The target is a YokE-like PH domain-containing protein from Flavobacteriaceae: MEHIFEAFQNSFQPDEKAIFIANVKDEKNEEGDLMLTNKRMVFYPAKPKEIYDVLFINIDLIDTVTRTEKGLIVSSGDKKGTYEIEHLKEDFIQKLKGLNANIQLS

The starting binder is a 118-residue nanobody: QVQLQESGGGLVQAGGSLRLSCAASGYTFSINFMGWYRQAPGKEREFVAAILIGDYTLYADSVKGRFTISRDNAKNTVYLQMNSLKPEDTAVYYCAARDTYSNSRLYWGQGTQVTVSS

Predicted structure:
Amino acid sequence: MEHIFEAFQNSFQPDEKAIFIANVKDEKNEEGDLMLTNKRMVFYPAKPKEIYDVLFINIDLIDTVTRTEKGLIVSSGDKKGTYEIEHLKEDFIQKLKGLNANIQLS
Amino acid sequence: QVQLQESGGGLVQAGGSLRLSCAASGYTFSINFMGWYRQAPGKEREFVAAILIGDYTLYADSVKGRFTISRDNAKNTVYLQMNSLKPEDTAVYYCAARDTYSNSRLYWGQGTQVTVSS
């Protein structure tokens, strides 16, 4: 939805910009928008039920990205986001590594 | 670094109305998600209502059509208008807010008591 994208821009820090946006599915097969900015990764489900359903992970706190057959898993300590992203996974990974070169790939 | 202060709780008869307010203060730059949870004696804290990015609102099924959440961004304040109150709505109501940059940390207010008598 174009309105949700514009609303995300209104929540950005002055030097924050969107780098990657795609509609994806999470591990529960629920659709949502996966966004990467120069500050954070966001998964915003299409049908959130409460505040906790939206996932935010600070780029600097991401430690591992794991390739899967259909996509990837992004990890920050005990927090994980699992997404089906298929042909866009390498573009996502390249952009994320450009933001935080210390991320371990597996 | 974010402080949340609830107000507007009290005693009300069933069928009545109350309006809760929650003001956020301190370092509020990244606070874009605000909402309400409640906890009745002997029960776990449960979700009530929230305003998300883009003024998208969410409600628990038990309060849909009776409660309305709204926000005044200039005052960093969220409101919960509670109509057609039932004894089952009796609880301590907690304001919650999210920091959207520090791994989704949730901040809590101290709570305000709402008591609905029959």

Numbering runs sequentially along each chain rather than following an antibody scheme. All structures here are models, and the effects on binding are predicted by scoring them, not measured.

The site centers on a target strand carrying F56. On one side are I51, Y52 and the loop from P48 to E50, which meet the binder's CDR2, framework and parts of CDR3. Target A7, F8 and Y44 also meet CDR2, while a polar patch of Q13, E16 and R40 faces the tip of CDR3.

## Trial 1: positions 33 and 101

The substitutions are F to W at position 33 and Y to V at position 101. F33 rests against target I51, V54 and F56, while Y101 hydrogen bonds to target E16, R40 and the backbone of S11 and Q13. Predicted affinity is much lower, and the variant cannot be placed reliably. Valine cannot make tyrosine's side-chain bonds and tryptophan may be too large, so either could be responsible.

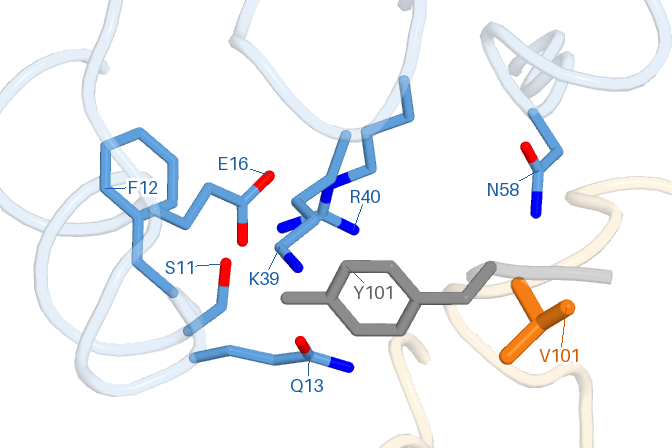
Y to V at position 101, overlaid on the earlier pose near target Q13, E16 and R40, with the old side chain gray, the new one orange and target residues blue. Dashes in these pictures mark polar contacts in a single prediction; the text counts only contacts that most of the models share.

## Trial 2: positions 29 and 58

Next come F to Q at position 29, which touches target Q13 and P14, and L to H at position 58, which lies along target P48, K49 and E50. The predicted effect is strongly negative. No dependable pose emerges, though making two nonpolar contacts more polar is a plausible cost.

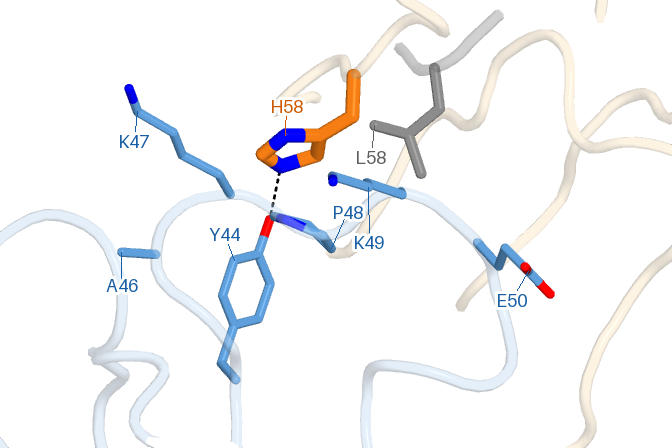
L to H at position 58, beside target P48, K49 and E50.

## Trial 3: positions 53 and 101

I to M at position 53 accompanies Y to S at position 101. I53 contacts target A7, F8 and Y44, and Y101 occupies the polar patch. The pair is expected to hurt, and the binding mode becomes uncertain. Serine keeps a hydroxyl but is probably too short to reach tyrosine's partners.

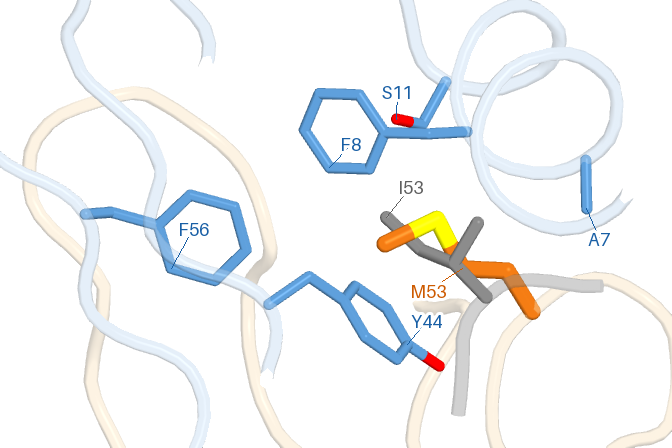
I to M at position 53, near target A7, F8 and Y44.

## Trial 4: positions 52 and 58

This trial combines L to G at position 52 with L to Y at position 58. Both leucines touch target P48, and L52 also reaches target I51. The variant is far inferior by the score and has no trustworthy pose. Glycine may leave a gap, or tyrosine may crowd the target loop.

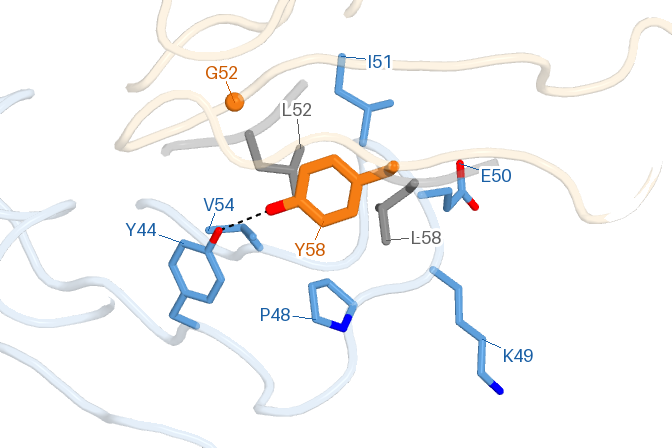
L to G at position 52 and L to Y at position 58, around target P48 to I51.

## Trial 5: positions 100 and 101

T to R at position 100 is paired with Y to M at position 101. Both old residues hydrogen bond to target R40, and T100 also touches target F56. This is predicted to impair binding. The pose is unresolved, but an added positive charge might repel target R40, and methionine lacks tyrosine's hydroxyl.

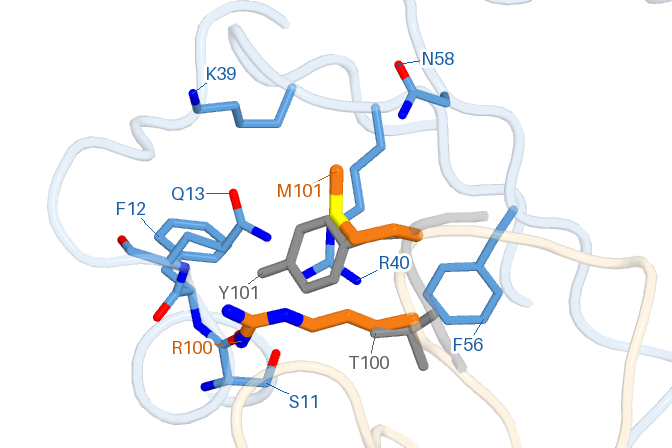
T to R at position 100 and Y to M at position 101, near target R40 and F56.

## Trial 6: positions 100 and 106

Here we have T to G at position 100, which contacts target R40 and F56, and L to V at position 106, which touches target Y52. Predicted affinity is higher, making this the running best. G100 keeps the backbone bond to target R40, while V106 and binder Y37 now each reach target I51 and Y52. Smaller side chains may let the surfaces settle together, though neither substitution is tested alone.

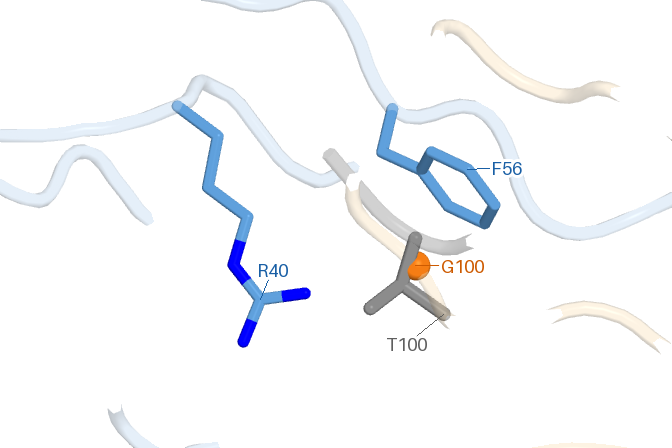
T to G at position 100, beside target R40 and F56.

## Trial 7: position 100

G to A at position 100 adds a methyl group to a residue whose only contact is a backbone bond to target R40. The predicted effect is negative. Alanine retains that bond and adds contact with target F56, so its contacts do not explain the drop. The loop may favor a backbone shape that glycine adopts more easily.

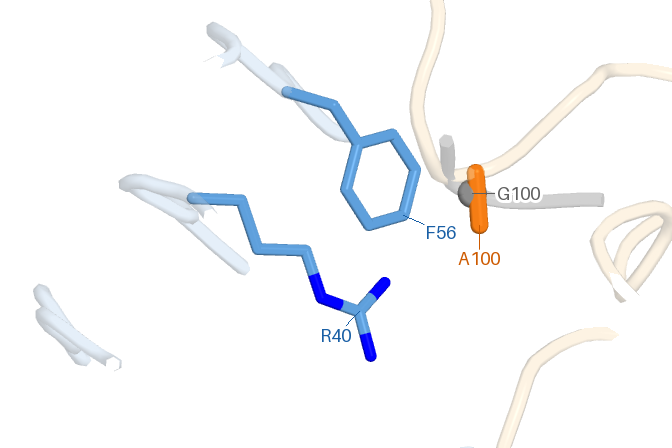
G to A at position 100, with target R40 and F56.

## Trial 8: positions 33 and 100

F to A at position 33, whose ring meets target V54 and F56, joins G to A at position 100, next to target R40. Predicted affinity is much lower. A33 touches only target I51, and A100 loses the backbone bond. The drop exceeds that for A100 alone, suggesting the ring provides important hydrophobic packing.

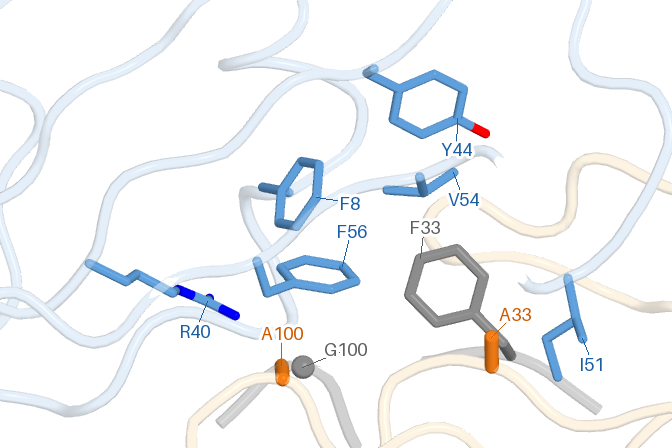
F to A at position 33 and G to A at position 100, near target R40, V54 and F56.

## Trial 9: positions 58 and 101

L to R at position 58, by target P48 to E50, comes with Y to L at position 101, by target Q13, E16 and R40. Together they are expected to hurt badly, and no reliable pose is found. Leucine gives up tyrosine's side-chain hydrogen bonds, and arginine may sit poorly near target K49.

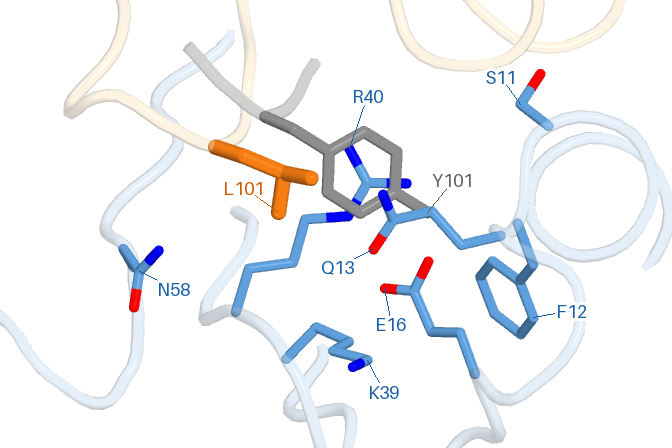
Y to L at position 101, among target Q13, E16 and R40.

## Trial 10: positions 53 and 103

The substitutions are I to V at position 53 and N to L at position 103. I53 touches target A7, F8 and Y44, while N103 touches target L61 and bonds through its backbone to target K79. The result is inferior by the score. V53 keeps the same partners, but L103 loses the hydrogen bond, hinting that position 103 is the costlier change.

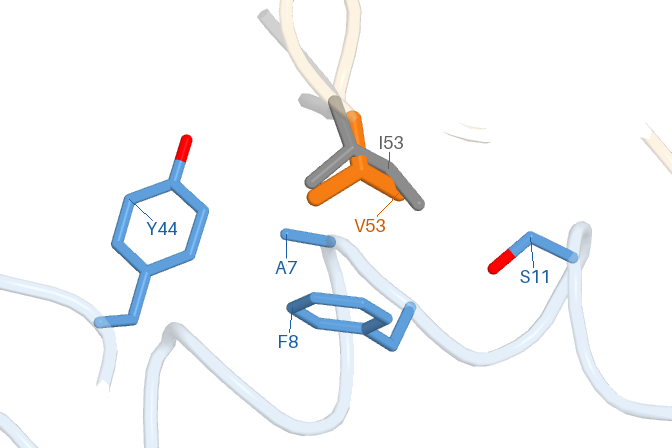
I to V at position 53, next to target A7, F8 and Y44.

## Trial 11: positions 96 and 104

A to S at position 96 is tried with S to F at position 104. A96 only grazes target I51, and S104 hydrogen bonds to the backbone of target F56. The predicted effect is large and negative. S96 stays marginal, while F104 loses the bond and contacts target K79 instead. A bulky ring probably cannot nestle against the strand as serine does.

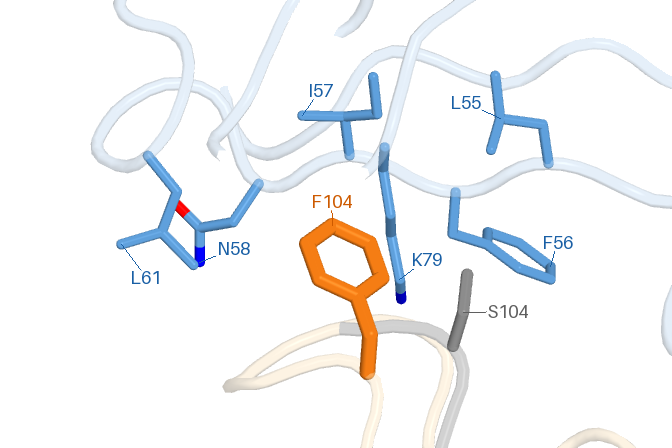
S to F at position 104, near target F56 and K79.

## Trial 12: positions 52 and 101

L to R at position 52, which touches target Y44, P48 and I51, is combined with Y to L at position 101 in the polar patch. This is predicted to impair binding severely, and the pose is unreliable. Placing a charge among nonpolar groups could compound the loss of the tyrosine.

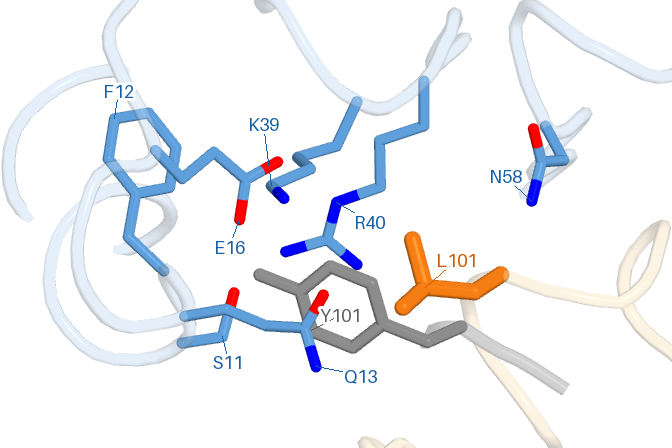
Y to L at position 101, with target S11, Q13, E16 and R40.

## Trial 13: positions 53 and 54

Now I to L at position 53 goes with G to Q at position 54. I53 contacts target A7, F8 and Y44, and G54 just brushes target A7. Predicted affinity is essentially unchanged, so the running best stands. L53 loses target Y44 while Q54 gains a firmer contact with target A7, and these may offset each other.

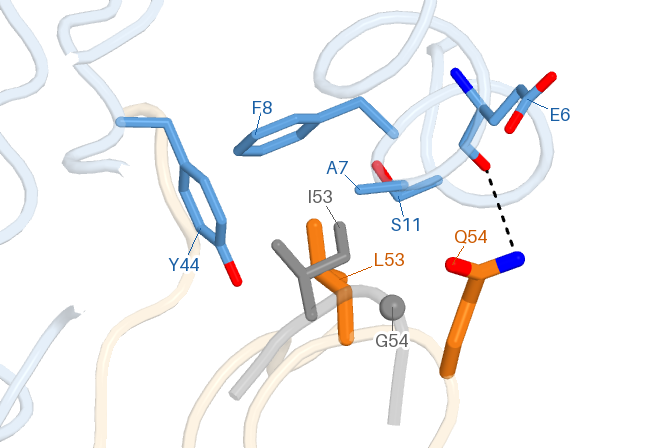
I to L at position 53 and G to Q at position 54, near target A7, F8 and Y44.

## Trial 14: position 56

Y to R at position 56 replaces a residue that now makes only faint contact with target Y44. It is expected to help and is carried forward. R56 hydrogen bonds to the backbone of target A46 and lies against target P48. Its long, flexible side chain probably reaches a carbonyl that tyrosine does not.

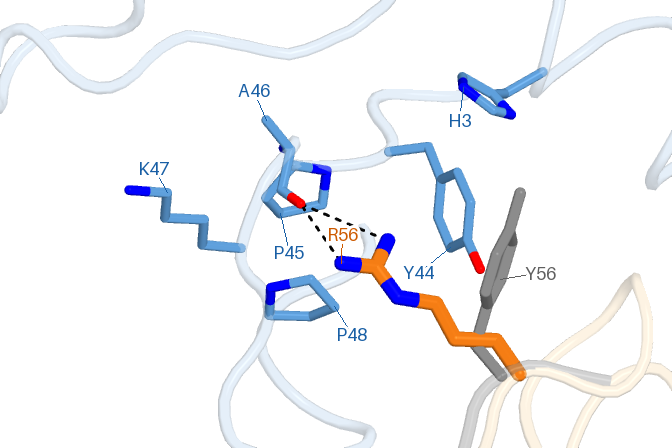
Y to R at position 56, beside target Y44, A46 and P48.

## Trial 15: positions 53 and 98

I to L at position 53, by target A7, F8 and Y44, returns with R to L at position 98. R98 touches target I51 and F56 and bonds to the backbone of target I51 and V54. The pair is superior by the score and becomes the running best. L53 contacts target F8 and S11, and L98 keeps the packing without the bonds. Removing a charge from this hydrophobic patch may be the benefit, although that substitution is not isolated.

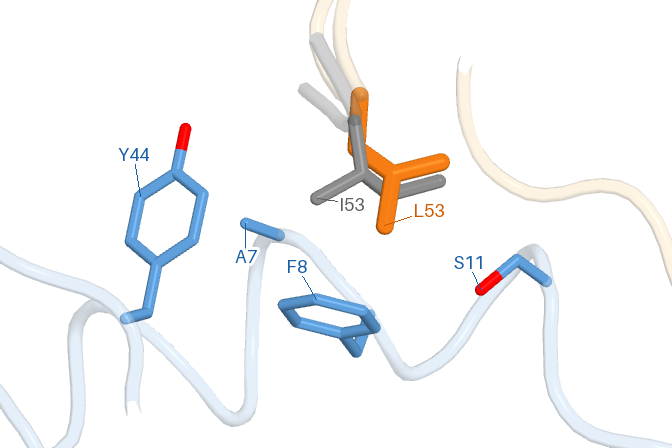
I to L at position 53, with target A7, F8, S11 and Y44.

## Trial 16: positions 32 and 102

N to F at position 32 is paired with S to N at position 102. N32 bonds to target R40 and touches target F56, while S102 has no consistent partner. Predicted affinity is lower. F32 touches target F8, S11, R40 and F56 but loses the hydrogen bond, and N102 only skims target N58. The extra packing may not repay the lost polar contact.

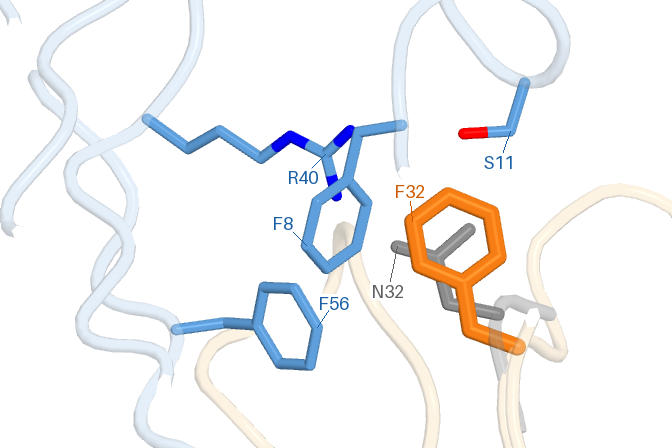
N to F at position 32, among target F8, S11, R40 and F56.

## Trial 17: positions 58 and 102

L to V at position 58, which touches target P48 and E50, accompanies S to N at position 102, which lacks a stable contact. This is predicted to improve binding, and both are kept. V58 meets target K49, and N102 again skims target N58. Binder L52 regains target P48 and I51, and binder L53 reaches target I4, so the shorter valine may help CDR2 seat itself.

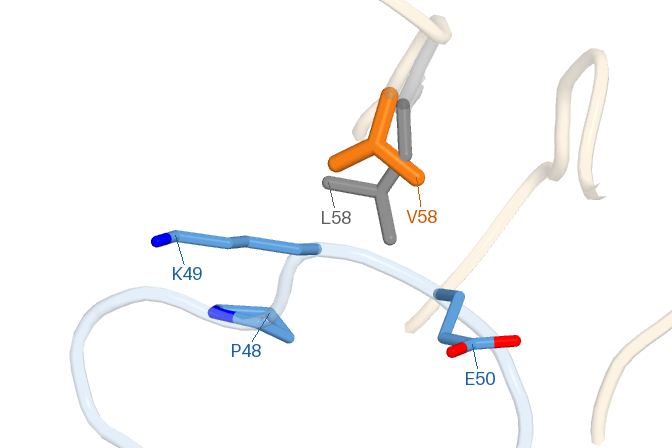
L to V at position 58, along target P48, K49 and E50.

## Trial 18: positions 54 and 103

G to W at position 54 comes with N to H at position 103. G54 grazes target A7, while N103 touches target I57 and L61 and bonds to target N58 and S76. The predicted effect is sharply negative. W54 contacts target H3, I4 and A7, and H103 keeps asparagine's partners and adds target K79. These contacts do not explain the loss, though strain from the added bulk is possible.

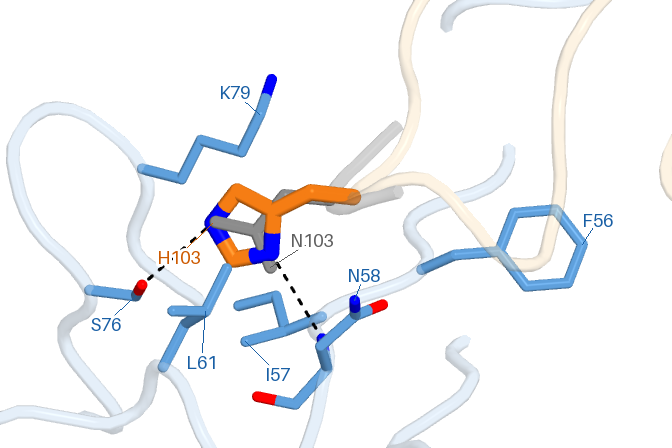
N to H at position 103, near target N58, L61, S76 and K79.

## Trial 19: position 34

M to L at position 34 changes a residue with only slight contact with target I51. Predicted affinity is about the same, and the substitution is not kept. L34 has no consistent target contact, as suits a position that probably faces the nanobody's core.

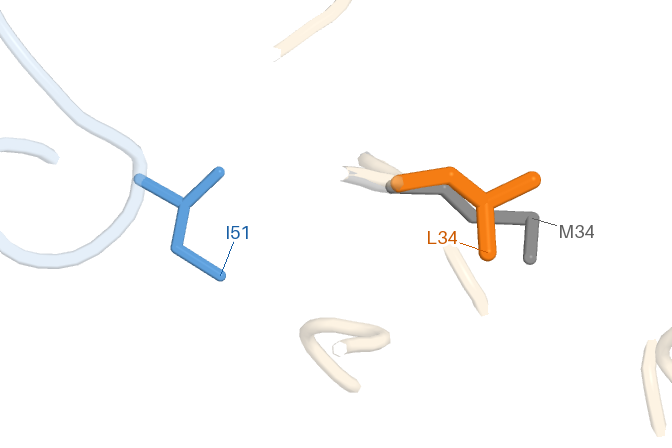
M to L at position 34, with target I51.

## The overall best

The design from trial 17 is far superior to the start by the score, and its interface is modelled with confidence. It carries L53, R56, V58, L98, G100, N102 and V106: QVQLQESGGGLVQAGGSLRLSCAASGYTFSINFMGWYRQAPGKEREFVAAILLGDRTVYADSVKGRFTISRDNAKNTVYLQMNSLKPEDTAVYYCAALDGYNNSRVYWGQGTQVTVSS

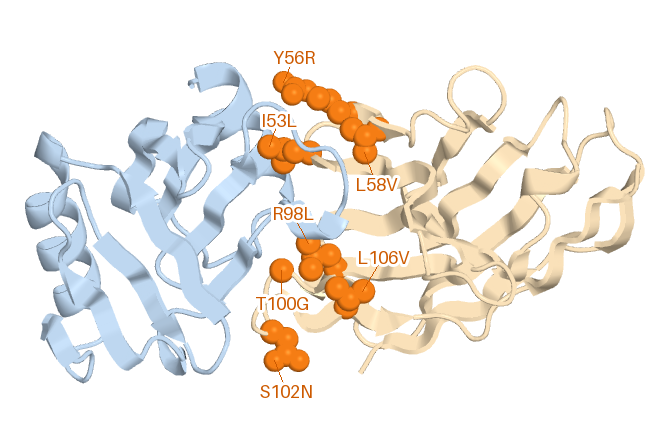
The final complex, with the target pale blue, the binder pale orange and side chains that differ from the start as orange spheres.

## What this target wants

The predictions favor a hydrophobic center, with binder F33, L52 and L98 covering target I51, V54 and F56, and binder Y37, V106 and W108 around target Y52. In CDR2, they favor leucine at 53 against target I4, A7, F8 and Y44, and compact valine at 58 by target K49. Arginine at 56 is also favored, although its bond to target A46 does not persist in the final model.

The polar contacts appear to call for specific side chains: binder Y101 for target Q13, E16 and R40, binder N32 for target R40, and binder N103 and S104 along the target strand from F56 to N58. Glycine is preferred to alanine at 100.

The predictions argue against replacing binder Y101, F33 or L52, and against bulky residues at 58 or 104, though most of that evidence comes from paired substitutions. Extra contacts alone are a poor guide, since several variants touch more of the target yet have lower predicted affinity.